User: The target is a DUF1840 domain-containing protein from Pseudomonadota. Where does the starting nanobody sit on it?

Target: MLVTFKCKACGNVLMFGDVARQMLSMMGHCENIPGALEAEEVPDALANLKAAAQKIHQDEQAMKNQGDNQQPETEVDDVGSLDYEPVVSLHTRATPLIEMLEIAARENCYVMWQEG

Nanobody: QVQLVETGGGLVQPGGSLRLSCTASGFTLSKHNMYWVRQAPGKGLEWLSGIGGRRGRTSYARSVKGRFTISRDNAKNTLYLQMNSLQPDDTAVYFCVKEEVDEERDRYSLYWGQGTQVTVSS

Co-folded model of the target and the binder:
């Protein structure tokens, strides 16, 4: 499943549904698709997403310094398990959505998401 | 510079077959996750299939599993989508998509080809 995040002030952000649900959780939002953030909800969602993404980044750096590099779990509904190196972290995958929320907060715009 | 060029679209009768090609330049296709995505008239984007960047694991949407086959030719740096048993509901613009990842700059995006039109009609 592809999920599209939309904001009037910038271009769309696409991600797979399993990643999108993780982003919604990291924002402190329910994982329902479709959904929306009202303009006044955007600053808190942005702060939550940035904090969660930074925590994941720090945890990955700690694991890398220990020399133990665990593969992410590959539970996806329609996509299956894809393989490449290096593994793309949730921190890196979050960057386009963080940028969208930053623009939405600055422009006082709502953000919505839907399948497709 | 990265470039994706889709070819092989066209008009086909119901039950027919087409093979789409996506020729990549500016990167080694076999090192990246690659996808096929379509957009039917008046509808949203639908992911169809993906192939992994190393071992070439494949995955399919339920709507196309058993009818569509993703593959690649690493010597030609080309991605394929073999489409069999085509029906009018398969009418769409079909896109080749590359994951763009820059871990050093914490950047993730998708790079899209221009798309190729597939029309299934009598």
């Amino acid at each position: 499943m592809l999920v599209t995040f939309k904001c009037k002030a910038c271009g769309n952000v696409l991600m797979f549904g399993d990643v999108a649900r993780q982003m919604l959780s990291m924002m402190g939002h329910c994982e329902n698709i479709p959904g929306a953030l009202e303009a006044e909800e955007v600053p808190d969602a942005l702060a939550n997403l940035k904090a969660a993404a930074q925590k994941i980044h720090q945890d990955e750096q700690a694991m890398k310094n220990q020399g133990d590099n665990q593969q992410p779990e590959t539970e996806v509904d329609d996509v299956g398990s894809l393989d490449y190196e290096p593994v793309v972290s949730l921190h890196t995958r979050a960057t386009p959505l963080i940028e969208m929320l930053e623009i939405a907060a600055r422009e006082n715009c709502y953000v919505m998401w839907q399948e497709g | 510079q990265v470039q994706l060029v889709e070819t092989g679209g066209g008009l086909v009768q119901p039950g027919g077959s087409l093979r789409l090609s996506c020729t990549a330049s500016g990167f080694t296709l076999s090192k990246h996750n690659m996808y096929w995505v379509r957009q039917a008239p008046g509808k949203g984007l639908e992911w169809l299939s993906g192939i992994g960047g190393r071992r070439g694991r494949t995955s399919y949407a339920r709507s196309v599993k058993g009818r569509f086959t993703i593959s690649r030719d690493n010597a030609k740096n080309t991605l394929y989508l073999q489409m069999n048993s085509l029906q009018p509901d398969d009418t769409a613009v079909y896109f080749c998509v590359k994951e763009e990842v820059d871990e050093e700059r914490d950047r993730y995006s998708l790079y899209w080809g221009q798309g190729t039109q597939v029309t299934v009609s009598s």

Advisor: The site spans the target's strand residues Leu2, Leu14 and Phe16, an acidic loop including Asp83 and Glu85, and a helical patch from His91 to Glu99. Numbering is sequential along each chain, with no antibody scheme. All structures and outcomes here are computed, and none is measured in a lab.

User: What do G52K, S59I, V101W and Y108N do to the nanobody?

Advisor: Computed binding goes down sharply. In the starting binder, Ser59 hydrogen-bonds to target Asp78's backbone, Val101 rests on target Val88, and Tyr108 covers target Val88, Thr92, Arg93 and Pro96. Losing that ring may hurt, but this candidate has no reliable pose to show it.

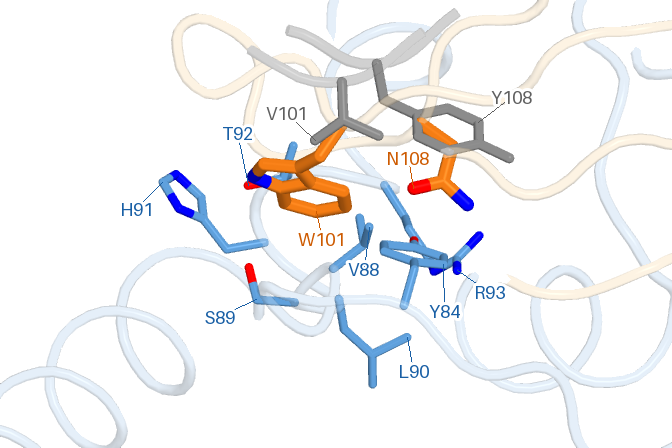
Y108N and V101W overlaid on the earlier pose, with old side chains gray, new ones orange, and target residues including Val88, Thr92 and Arg93 blue. Here and below, any dashes link polar atoms that lie close in one sampled model; the discussion ignores those that don't recur across predictions.

User: What about N33S, Y35F, R54S and L110Y?

Advisor: Predicted binding is reduced. Binder Asn33 and Tyr35 originally meet target Leu82, while Arg54 forms a salt bridge with target Glu85. Serine cannot supply that charge, though the new placement is too uncertain to identify a cause.

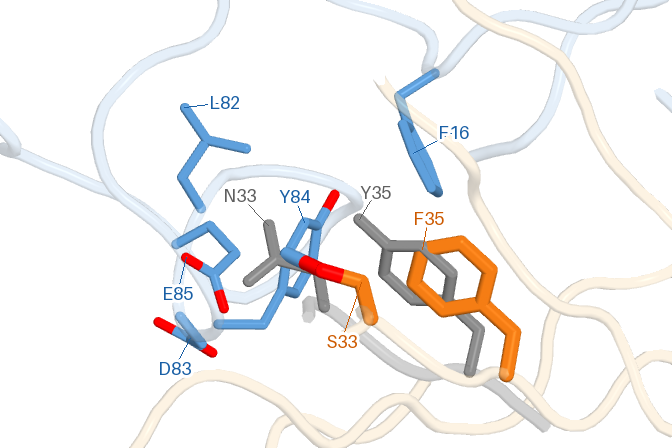
Y35F and N33S with target Phe16, Leu82 and Tyr84.

User: And I51T, R54K, R57G and Y108H?

Advisor: Predicted binding is essentially unchanged, so the start remains the working design. Binder His108 keeps tyrosine's hydrogen bond to target Arg93 but leaves Pro96, and binder Lys54 only grazes target Glu85. The pose shifts and binder Asp106 gains a hydrogen bond to target Thr92, perhaps offsetting the losses.

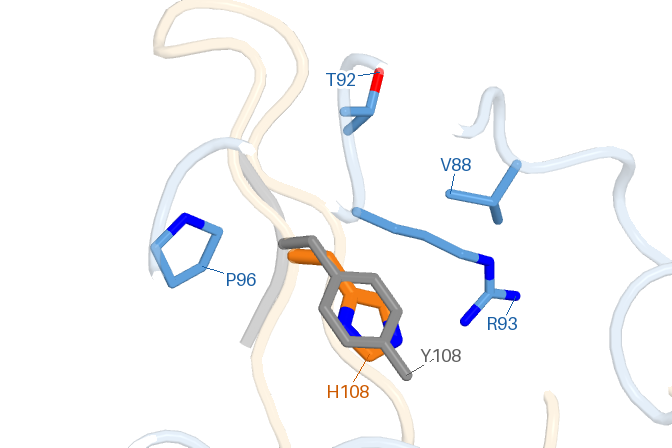
Y108H with target Val88, Thr92, Arg93 and Pro96.

User: How do E99R and D106N fare?

Advisor: They are strongly disfavored by the calculation. Binder Glu99 pairs with target Arg93, so arginine there plausibly turns attraction into repulsion. However, binder Asp106, against target His91, also loses its charge, and no dependable pose separates the effects.

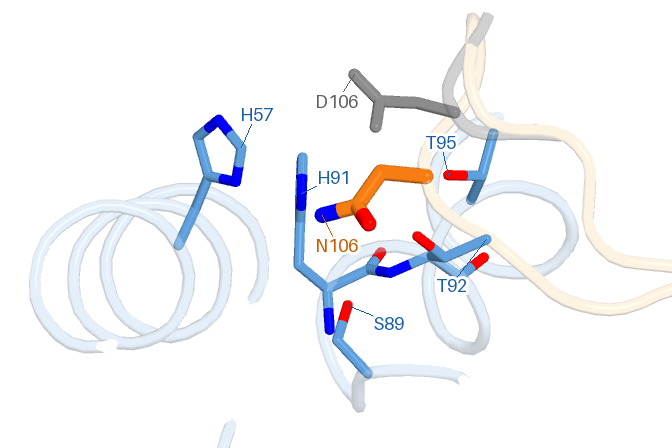
D106N overlaid on the earlier pose, near target His91, Thr92 and Thr95.

User: What happens with G50M, G52N, E103M and L110E?

Advisor: Computed binding falls steeply, with no trustworthy pose. Both binder glycines skim target Leu82, so larger residues might crowd that loop. Methionine also cannot reproduce binder Glu103's hydrogen bond to target Thr92, and L110E puts a charge near the target's nonpolar Leu14.

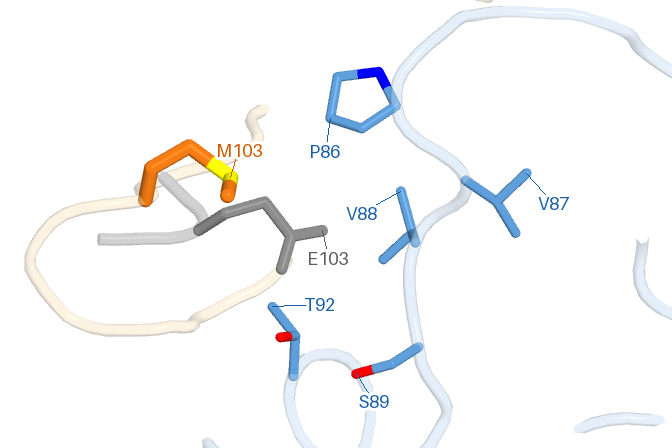
E103M overlaid on the earlier pose, near target Val88, Ser89 and Thr92.

User: How about N33L, R55H, G56Y and R57S?

Advisor: This candidate is predicted to diminish binding greatly. Binder Arg55 and Arg57 both lie against target Asp83, with binder Gly56 close by. Removing positive charge and adding bulk beside an acidic loop could be costly, but the new contacts are unresolved.

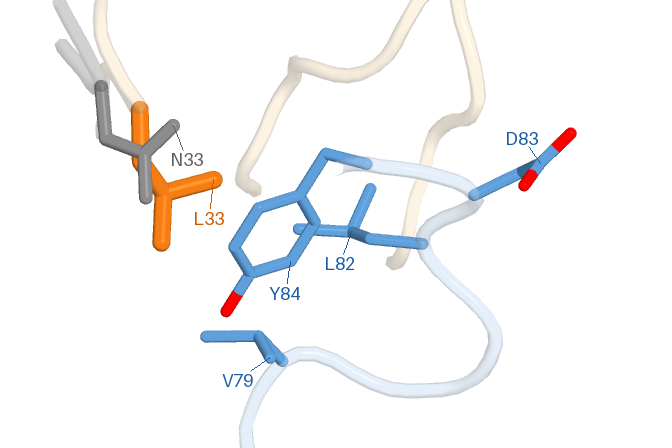
N33L with target Leu82, Asp83 and Tyr84.

User: And G52L, G53Y, G56H and S59N?

Advisor: Computed binding goes down. These binder glycines all brush target Asp83. Glycine permits tight turns and close backbone approach, which bigger residues may prevent, although the candidate cannot be placed with confidence.

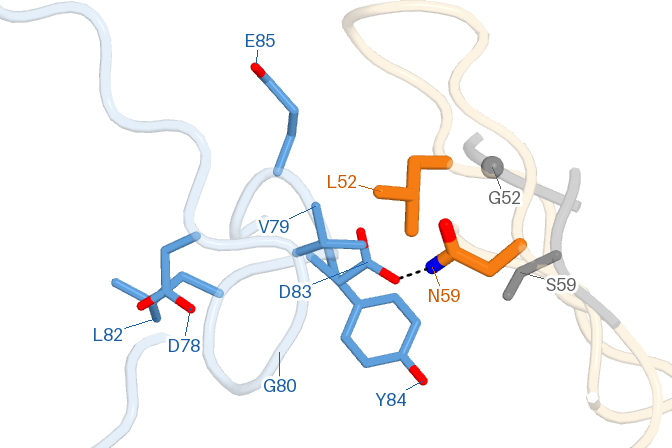
S59N and G52L with target Asp78, Leu82 and Asp83.

User: What do E100S and R107Y do?

Advisor: Predicted binding is greatly improved, and this becomes the working design. Binder Arg107's salt bridge with target Glu99 gives way to a hydrogen bond from Tyr107, whose ring also lies across target Thr95 and Pro96. Nearby, binder Val101 and Asp106 gain contacts with target Thr92, and a backbone hydrogen bond with target Thr95 passes from binder Asp106 to Tyr108.

Tyrosine's flat ring and polar tip seem well suited to this helix. Binder position 100 has no stable contact either way, but it might shape its loop, so the mutations share the credit.

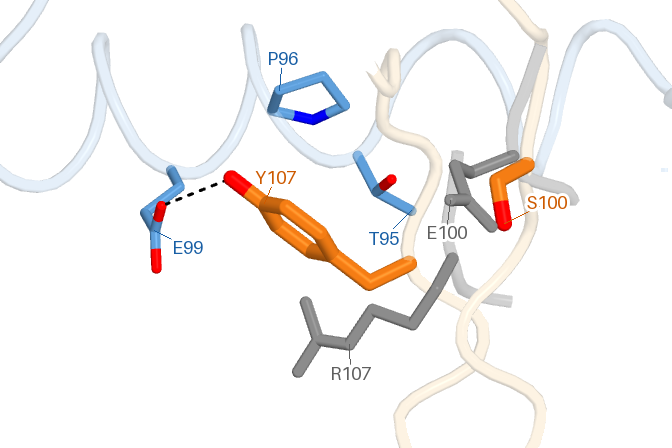
R107Y and E100S with target Thr95, Pro96 and Glu99.

User: From there, what about R54H, R55K, Y107L and Y108F?

Advisor: Predicted binding is greatly reduced. Binder Leu107 loses tyrosine's helix contacts and merely grazes target Thr92. Binder Phe108 keeps much of its packing but, lacking a hydroxyl, no longer hydrogen-bonds to target Arg93. Binder positions 54 and 55 also let go of target Glu85, so either patch could contribute.

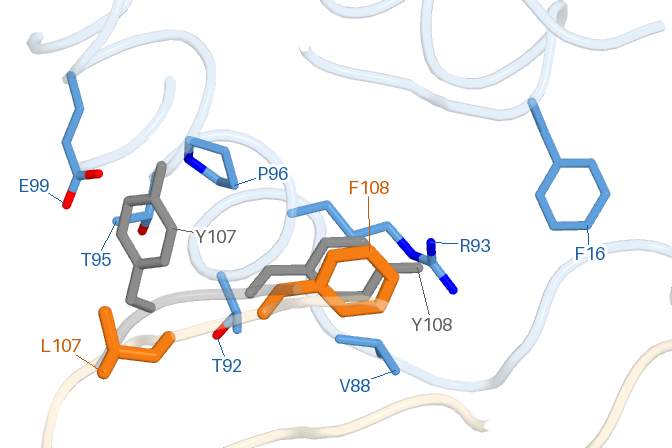
Y108F and Y107L with target Thr92, Arg93, Pro96 and Glu99.

User: And G56R, T58K, Y107T and Y108E?

Advisor: The calculation strongly disfavors them and gives no reliable pose. Binder positions 56 and 58 have no lasting contacts to lose, whereas both tyrosines cover the target helix. Removing those rings is the likelier cause, though it is not isolated.

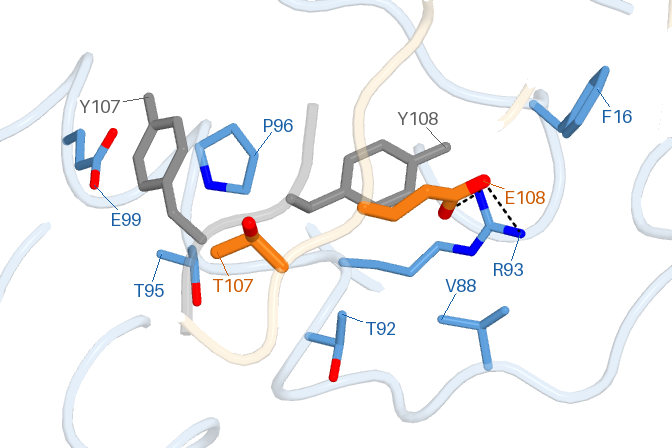
Y108E and Y107T with target Arg93, Thr95, Pro96 and Glu99.

User: What comes of Y35W, R54Y, R57H and T58Y?

Advisor: Computed binding goes up, making this the working design. Binder Trp35 keeps tyrosine's contact with target Phe16 but not Tyr84. The binder arginines' contacts with target Glu85 and Val76 disappear, and binder Tyr54, His57 and Tyr58 make no stable ones. A broader ring may suit the nonpolar strand surface, but the contacts do not explain the gain.

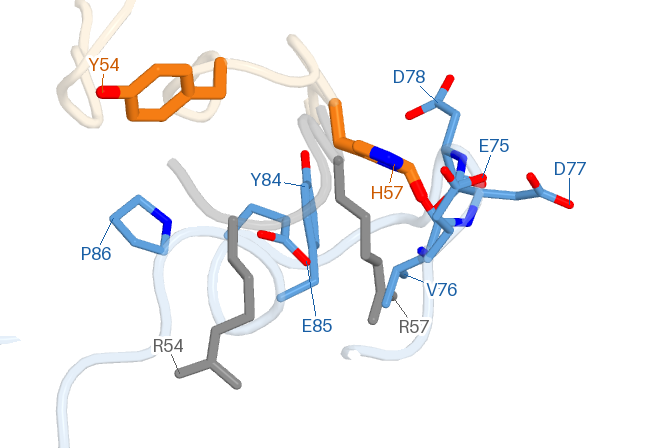
R57H and R54Y with target Val76, Tyr84 and Glu85.

User: How do H32Y, H57R, E104G and S109R fare?

Advisor: They are predicted to boost binding, and all join the working design. Where binder His57 has no lasting partner, the restored Arg57 forms a salt bridge with target Asp83. Binder Tyr32 just brushes target Pro86, while Gly104 and Arg109 make no stable contact. Charge pairing is a plausible reason, but the other mutations may contribute.

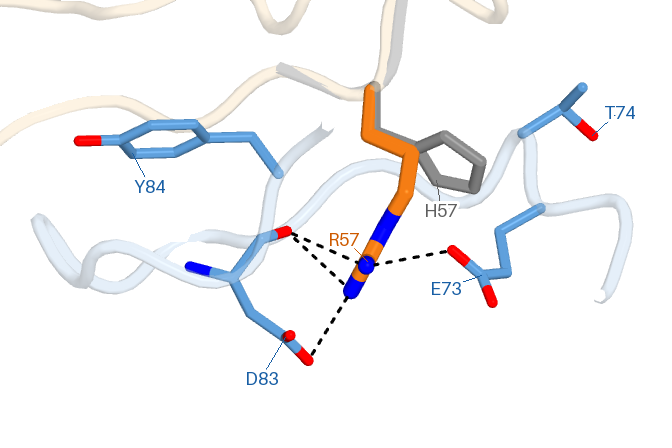
H57R with the old binder overlaid on the new pose, near target Glu73, Asp83 and Tyr84.

User: What about N33H, R57H, Y58T and Y107W?

Advisor: Computed binding drops sharply, and the pose becomes uncertain. The binder gives up the arginine paired with target Asp83 and changes Asn33, which rests on target Tyr84. Tryptophan might also fit the helix less well than Tyr107, but no mutation can be singled out.

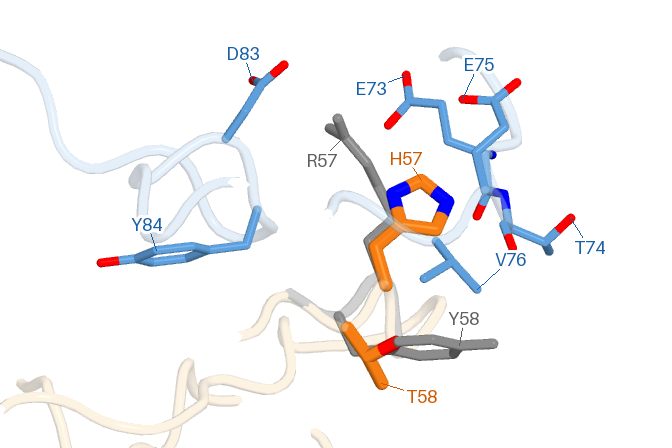
R57H and Y58T overlaid on the earlier pose, near target Glu75, Val76 and Asp83.

User: And R55F, R57L, E99N and D106E?

Advisor: This candidate is heavily disfavored by the calculation. In the working design, Arg55, Arg57 and Glu99 form salt bridges with target Glu85, Asp83 and Arg93, respectively, and each replacement is neutral. Lengthening binder Asp106 may also disturb its hydrogen bonds to target His91 and Thr92. Without a dependable pose, these explanations remain inferences.

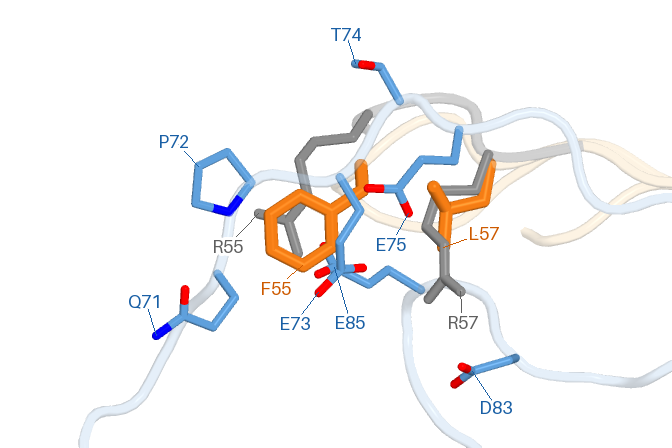
R55F and R57L overlaid on the earlier pose, near target Glu73, Asp83 and Glu85.

User: What do W35Y and G53A do?

Advisor: Predicted binding is reduced. Binder Tyr35 still meets target Phe16, but Ala53 loses glycine's backbone hydrogen bond with target Glu85, and binder Leu110 comes off target Leu14. Even a methyl group may obstruct the backbone pairing, though the smaller ring could matter too.

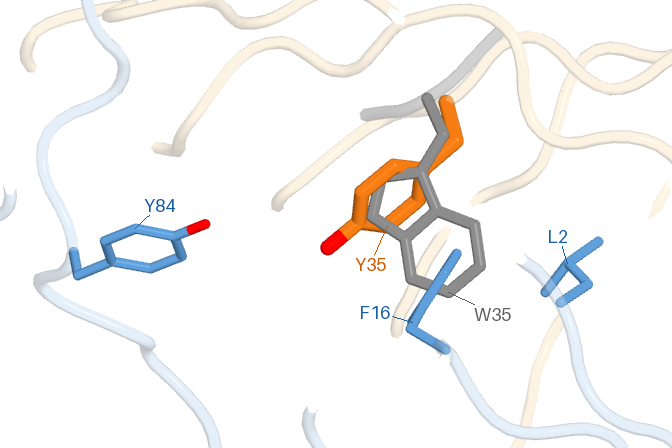
W35Y with target Leu2, Phe16 and Tyr84.

User: How about N33L, R55G, S59R and Y108I?

Advisor: Computed binding goes far down. Binder positions 33 and 55 lose target Tyr84 and Glu85, and position 59 trades a hydrogen bond to target Val79's backbone for contact with Leu82. Binder Ile108 keeps some packing but loses the hydrogen bonds to target Arg93 and Thr95. The pose shifts and binder Asp106 loses its hydrogen bonds too, suggesting that packing alone cannot replace this polar network.

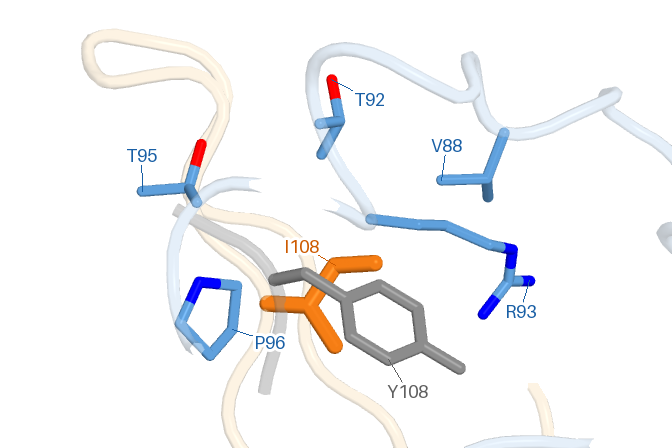
Y108I with target Val88, Thr92, Arg93 and Pro96.

User: Which design comes out best overall?

Advisor: It is the working design carrying H32Y, Y35W, R54Y, T58Y, E100S, E104G, R107Y and S109R. Its predicted binding is greatly improved over the start, and its interface is modelled with confidence.

Sequence: QVQLVETGGGLVQPGGSLRLSCTASGFTLSKYNMWWVRQAPGKGLEWLSGIGGYRGRYSYARSVKGRFTISRDNAKNTLYLQMNSLQPDDTAVYFCVKESVDEGRDYYRLYWGQGTQVTVSS

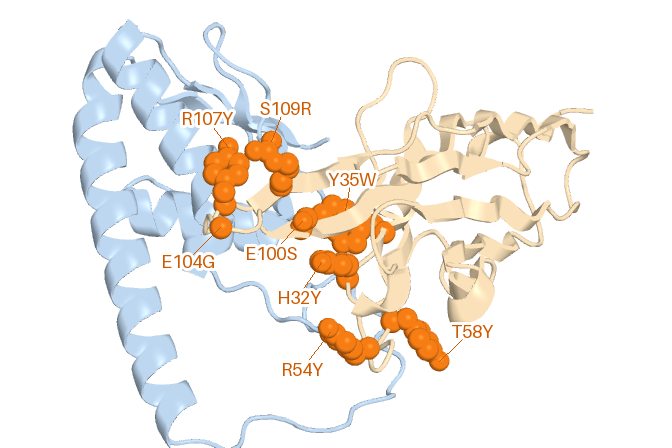
The whole final complex, with the target pale blue, the binder pale orange, and side chains that differ from the start as orange spheres.

User: What does this target want from a binder?

Advisor: At the target helix, the predictions favor rings that also hydrogen-bond: binder Tyr107 against target Thr95, Pro96 and Glu99, and binder Tyr108 against target Thr92 and Arg93, where histidine appears tolerable. Binder Val101 adds packing, and Asp106 adds short polar links.

Along the acidic loop, they favor binder Arg55 and Arg57 opposite target Glu85 and Asp83, Gly53 for close backbone approach, and small polar Asn33 and Ser59. Binder Glu99 links the two regions through target Tyr84 and Arg93. Over target Leu2, Leu14 and Phe16, they favor a hydrophobic face of binder Trp35, Val37, Leu45, Trp47, Leu110 and Trp112, much of it framework.

Because the mutations come in groups, preferences at single positions remain inferences. The predictions weigh against crowding the binder's glycines beside the acidic loop, removing its charges at 55, 57 and 99, or putting nonaromatic side chains in place of its tyrosines at 107 and 108.